Researcher: The target is a coiled coil domain-containing protein from Cyanophyceae, with this sequence: MSDRLTYQGEMETKLQQLGAQLDQLKAKADQAGEDVKADIEAKIEALKTKRDEITQQLAALKEAGDDAWESLKAGFQSAWDELSKAFEEAASKFKGE

The starting design is a 63-residue minibinder: MSSKTRAKLKALYFLLASLIDDLIELIEDSGDSDPEIIERIREAFRELDEAFKEAIEEEDERS

In silico complex, binder last:
Amino acid sequence: MSDRLTYQGEMETKLQQLGAQLDQLKAKADQAGEDVKADIEAKIEALKTKRDEITQQLAALKEAGDDAWESLKAGFQSAWDELSKAFEEAASKFKGE
Amino acid sequence: MSSKTRAKLKALYFLLASLIDDLIELIEDSGDSDPEIIERIREAFRELDEAFKEAIEEEDERS
């Protein structure tokens, strides 16, 4: 029944899951050729940095306690779920050549 | 809505847009880009963009 805590926990969990998906792609890139590996690893590190910045902004937004958060959170969750699914499918197709 | 909250919403939106661009680039550079997967990512971001615009535009009247 705590919808505020539930929504916040779900979003933070989804952001952490992106990190795990990036780690799985990095492991596949380690098995790839050197050119592909280097390029993929650089992009993964940039994404992890952006993930961390987003996590900080989300925490700051929820501390503000404004109703703008309430109007945003359902759309954020839905969009992130589709994004995460699409990225997971792309990562699973990675060949590392 | 406070001006600090509006600024945080805009910063969050910008970071998400930048992350989405990087994810698409990563998928394209991985060599198995599927246009359907990229379109799903763009559709998900369009939903997010609308949610942010509604929250921000009601305060700023920028439509």

How does it sit?

Modeller: Every effect here reflects how a model rates a predicted interface, so structures and outcomes alike are computed, not measured.

The binder lays two helices against the helical target. Leucines along its first helix meet target residues including Leu47, Ile54, Leu61 and Phe87, while its second helix follows the target from Leu72 to Ala90. Each step is compared with the template, the best design so far.

Researcher: What does L16S, in the first helix, do?

Modeller: It ranks far better and becomes the template. Leucine rests against target Ile54 and Phe76, which serine only grazes. Binder Leu12 now reaches target Phe76, and binder Leu15 and Leu19 gain contacts, though binder Ala44 loses one. Less bulk may let the helix settle differently.

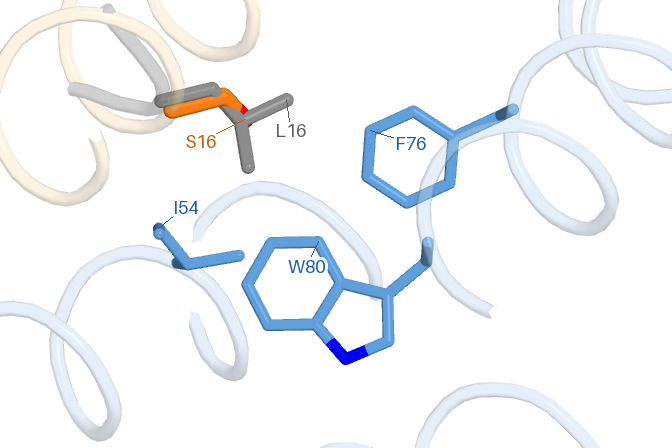
L16S beside target Ile54, Phe76 and Trp80, with the old side chain gray, the new one orange and target residues blue. The close-ups each come from a single predicted structure, whose polar contacts are dashed; the text goes by what most predictions agree on, which may be fewer bonds.

Researcher: And S16A, at the same position?

Modeller: Computed binding goes down sharply, so serine stays. The light contacts with target Ile54 and Phe76 give way to an uncertain pose. Small size is evidently insufficient; the hydroxyl may matter, though the contacts don't show how.

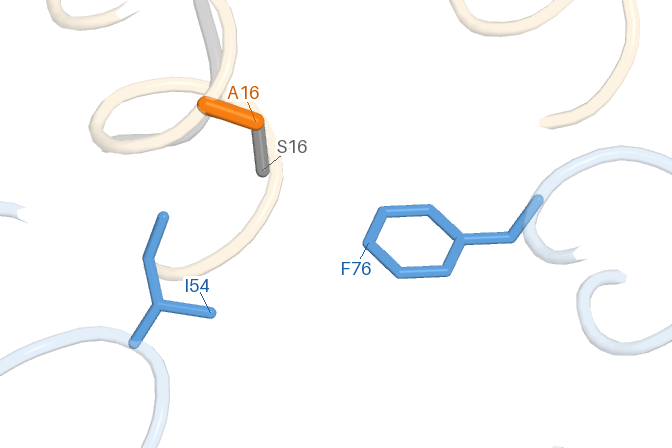
S16A beside target Ile54 and Phe76.

Researcher: What about D34M, in the loop between the helices?

Modeller: It ranks far worse and is dropped. Methionine touches target Ala90 and Lys93 but gives up aspartate's salt bridge to that lysine. The charge pair seems more valuable than added nonpolar contact.

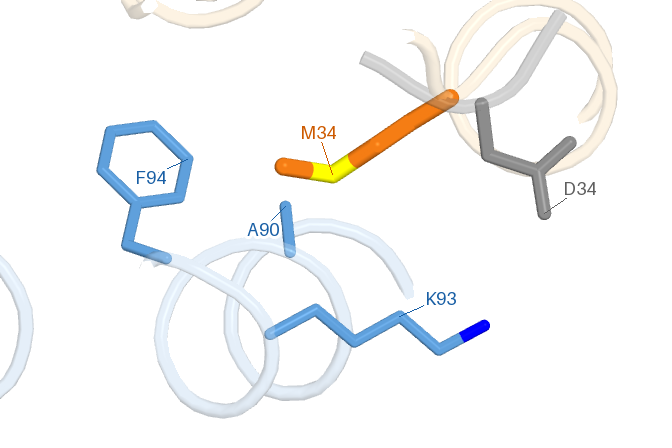
D34M with target Ala90, Lys93 and Phe94.

Researcher: How does L12E fare in the first helix?

Modeller: It is predicted to bind far worse, so leucine remains. Leucine lies against target Ile54, Gln57 and Phe76, whereas the glutamate variant cannot be placed reliably. Burying a charge in this largely hydrophobic patch is probably costly.

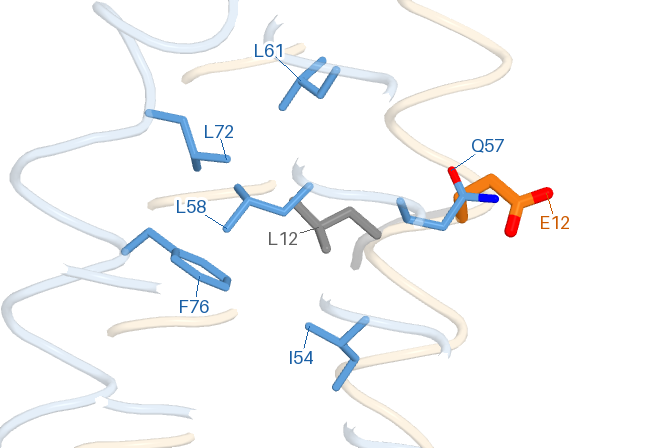
L12E laid onto the earlier design's pose, near target Ile54, Gln57 and Phe76.

Researcher: What happens with A55G, in the second helix?

Modeller: It ranks far worse and is discarded. Alanine's methyl group meets target Leu72, while glycine merely brushes target Ser71. Binder Leu9 picks up the Leu72 contact, apparently without compensating. Glycine may also loosen the helix.

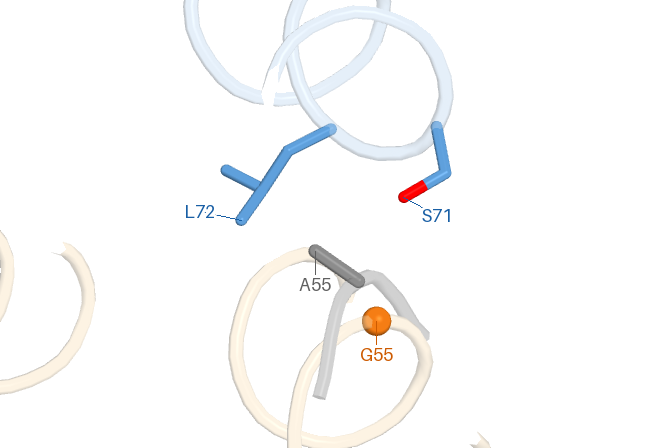
A55G beside target Ser71 and Leu72.

Researcher: And I20D, in the first helix?

Modeller: Computed binding goes down steeply, and the template stands. Isoleucine sits against target Leu83; with aspartate, no dependable pose emerges. A short, charged side chain likely makes a poor partner for that leucine.

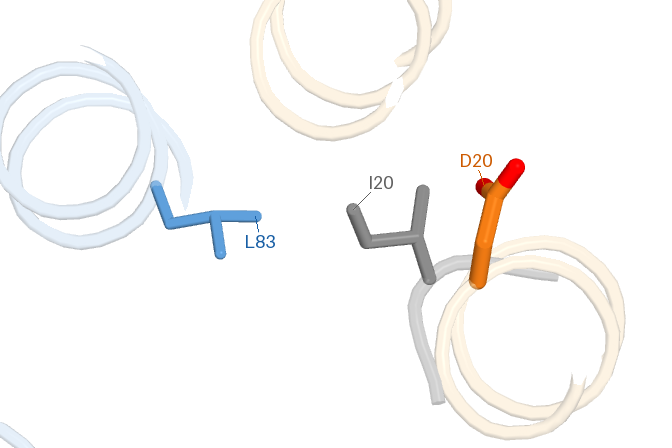
I20D with target Leu83.

Researcher: What does A51F do in the second helix?

Modeller: It ranks far worse, so alanine stays. Alanine fits against target Gly75, where the lack of a side chain lets helices approach closely. The phenylalanine variant's placement is uncertain, plausibly because the ring has no room.

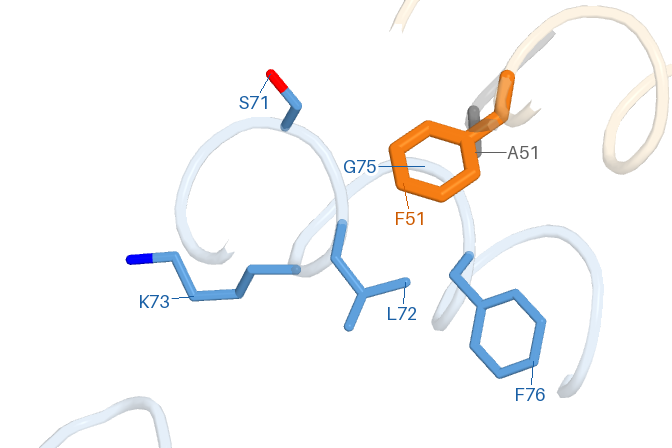
A51F near target Leu72, Gly75 and Phe76.

Researcher: How about D32A, in the connecting loop?

Modeller: Computed binding goes up, and the mutation joins L16S in the template. Aspartate contacts target Phe94; alanine keeps that and adds target Lys93, although binder Leu12 loses target Phe76. A methyl group may suit the aromatic ring and lysine's hydrocarbon stem better than a carboxylate does.

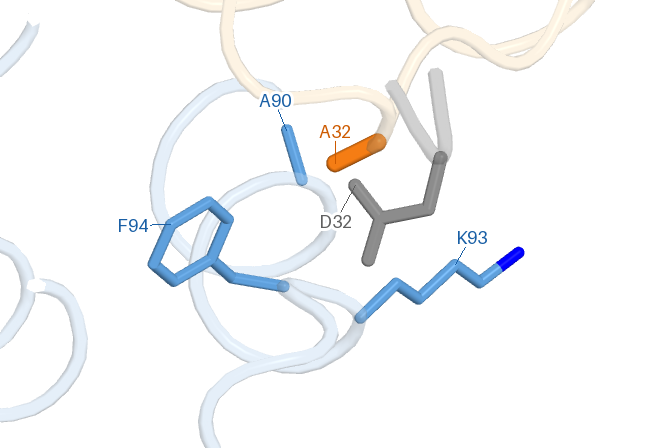
D32A with target Ala90, Lys93 and Phe94.

Researcher: What follows from A55S, in the second helix?

Modeller: It ranks worse and is set aside. In this template alanine touches target Ser71 and Leu72, but serine finds no lasting partner. Binder Glu58 also loses its hydrogen bond to target Ser71, though binder Leu12 regains target Phe76. Together with the glycine result, this suggests a preference for a small, nonpolar, helix-favoring residue.

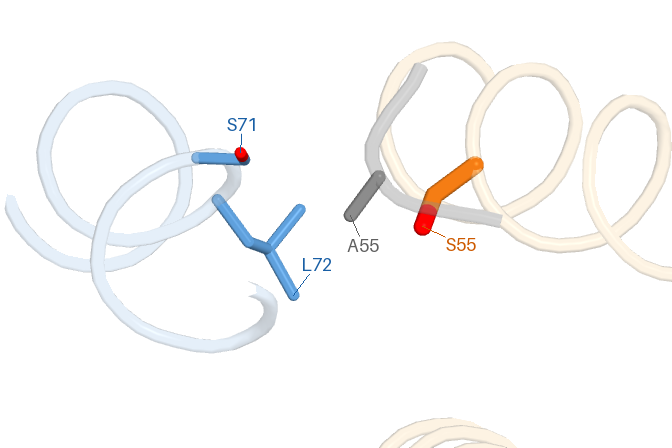
A55S beside target Ser71 and Leu72.

Researcher: And S16H, in the first helix?

Modeller: The design is predicted to bind far worse, so serine remains. Histidine presses on target Ile54 and Phe76, which serine skims, and hydrogen-bonds to target Trp80. However, binder Lys8 loses target Ala60, Leu61 and Ala64. As with leucine, bulk here may disturb how the helix sits, outweighing the local gains.

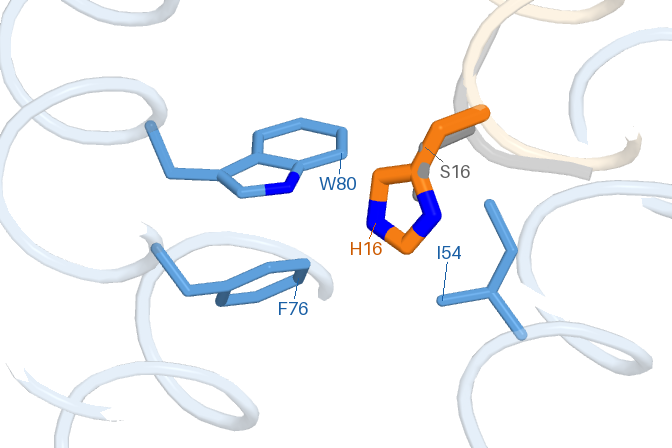
S16H with target Ile54, Phe76 and Trp80.

Researcher: What about T5S, early in that helix?

Modeller: Computed binding is about unchanged, and the template keeps threonine. Both residues only graze target Leu61, Ala64, Gly65 and Ala68, so threonine's extra methyl group seems to matter little.

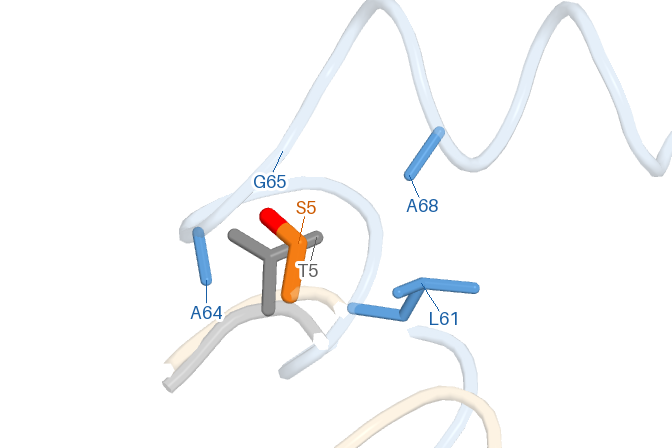
T5S near target Leu61, Ala64, Gly65 and Ala68.

Researcher: How does S30M fare, at that helix's other end?

Modeller: It ranks better and is carried forward. Serine contacts only target Phe94, while methionine also reaches target Leu25, Ile40, Ala90 and Ala91. Nearby, binder Ala32 shifts from target Lys93 to Ala90. The long, flexible side chain probably fills a hydrophobic recess between target helices.

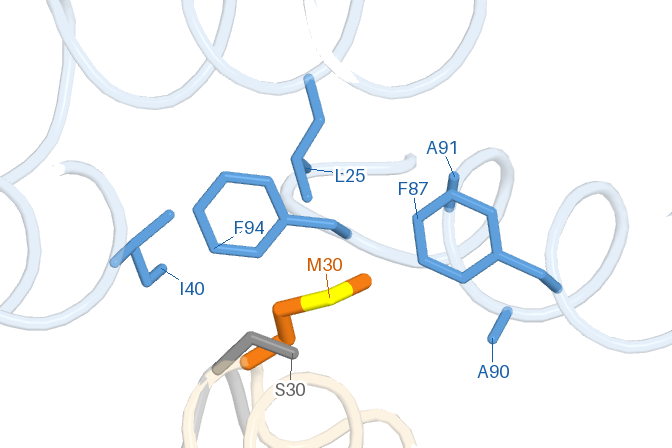
S30M among target Leu25, Ile40, Phe87, Ala90, Ala91 and Phe94.

Researcher: And M1G, at the binder's amino terminus?

Modeller: It is predicted to bind better and enters the template. Neither methionine nor glycine holds on to the target, so the contacts don't explain the gain.

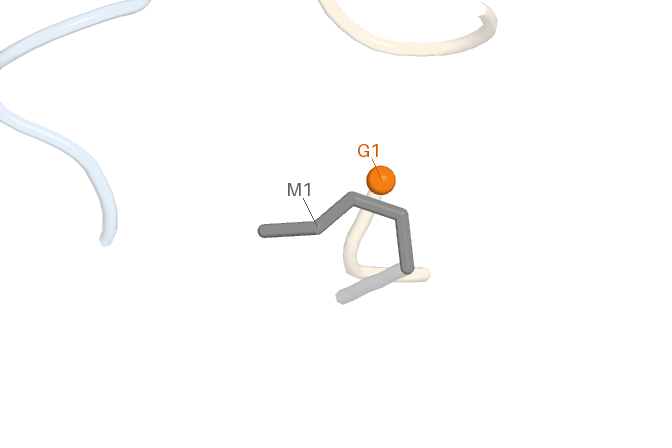
M1G, with no target residue close enough to be drawn.

Researcher: What does L48N do in the second helix?

Modeller: Computed binding goes down sharply, and leucine stays. Asparagine trades leucine's packing against target Phe76 and Ala79 for a hydrogen bond to the Phe76 backbone. Binder Glu47 also loses target Ser78 and Ala79. The new bond apparently cannot repay the lost hydrophobic contact.

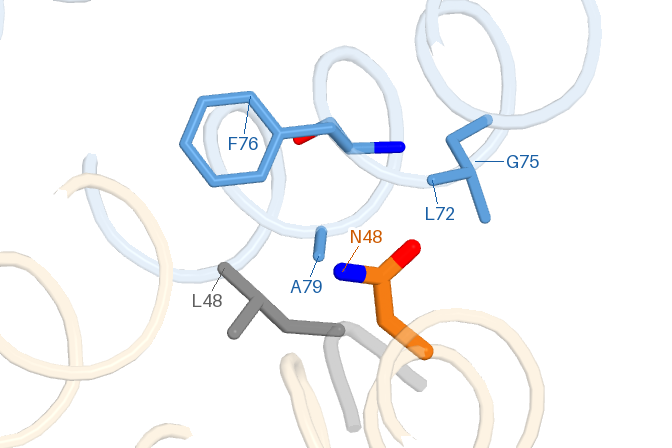
L48N with target Leu72, Gly75, Phe76 and Ala79.

Researcher: How about L12V, in the first helix?

Modeller: This step ranks far worse and is dropped. Valine keeps target Gln57 but exchanges target Ile54 for Leu58, and binder Arg62 loses a hydrogen bond to target Ser71. With glutamate also disfavored, the site seems to need leucine's reach and shape as well as its hydrophobicity.

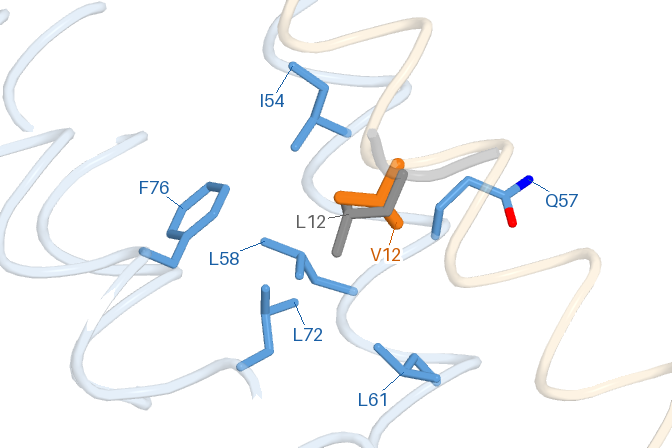
L12V near target Ile54, Gln57 and Leu58.

Researcher: And K8I, a turn earlier?

Modeller: It ranks about the same, so lysine stays. Isoleucine retains target Ala60 and Leu61 but loses target Ala64, while binder Ala11 and Asp22 shed some packing. Lysine probably contributes through its hydrocarbon stem, which isoleucine can largely replace.

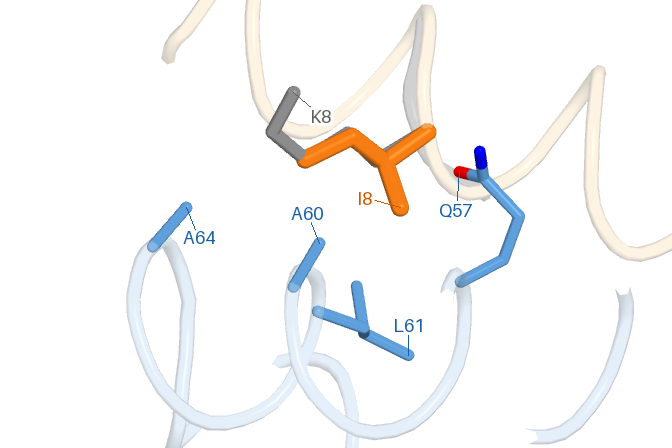
K8I beside target Gln57, Ala60, Leu61 and Ala64.

Researcher: Which design is best overall?

Modeller: The one carrying M1G, L16S, S30M and D32A. It ranks far better than the start, and its interface is predicted with confidence. Its sequence is: GSSKTRAKLKALYFLSASLIDDLIELIEDMGASDPEIIERIREAFRELDEAFKEAIEEEDERS

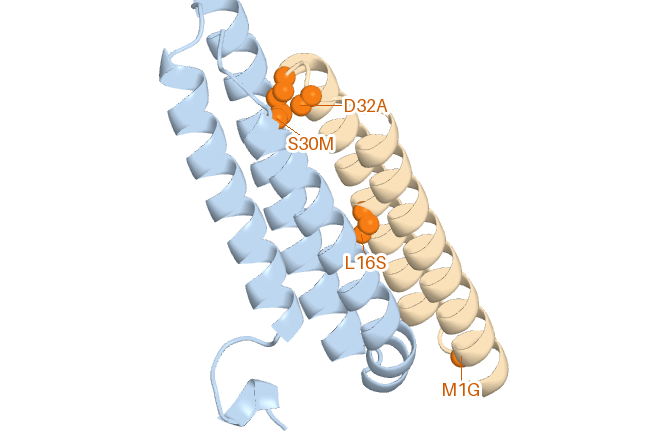
The final complex, with the target pale blue, the binder pale orange and side chains that differ from the start as orange spheres.

Researcher: What does this target want from a binder?

Modeller: The predictions favor a closely fitted hydrophobic face: binder Leu12 against target Ile54, binder Ile20 against target Leu83, binder Leu48 against target Phe76, and binder Met30 reaching target Leu25 and Phe94. Binder Leu19, Leu23 and Leu26 also line the modelled interface, though no mutation tests them.

They favor small binder residues in between, with serine at 16 and alanine at 32, 51 and 55, plus an aspartate at 34 to pair with target Lys93. Binder positions 5 and 8 tolerate the replacements tried.

On the binder, they disfavor acidic residues at 12 or 20, a shorter branched side chain at 12, asparagine at 48, bulk at 16 or 51, alanine at 16, and glycine or serine at 55. Extra local contacts are not enough for better computed binding when they come with the loss of a salt bridge or of packing elsewhere.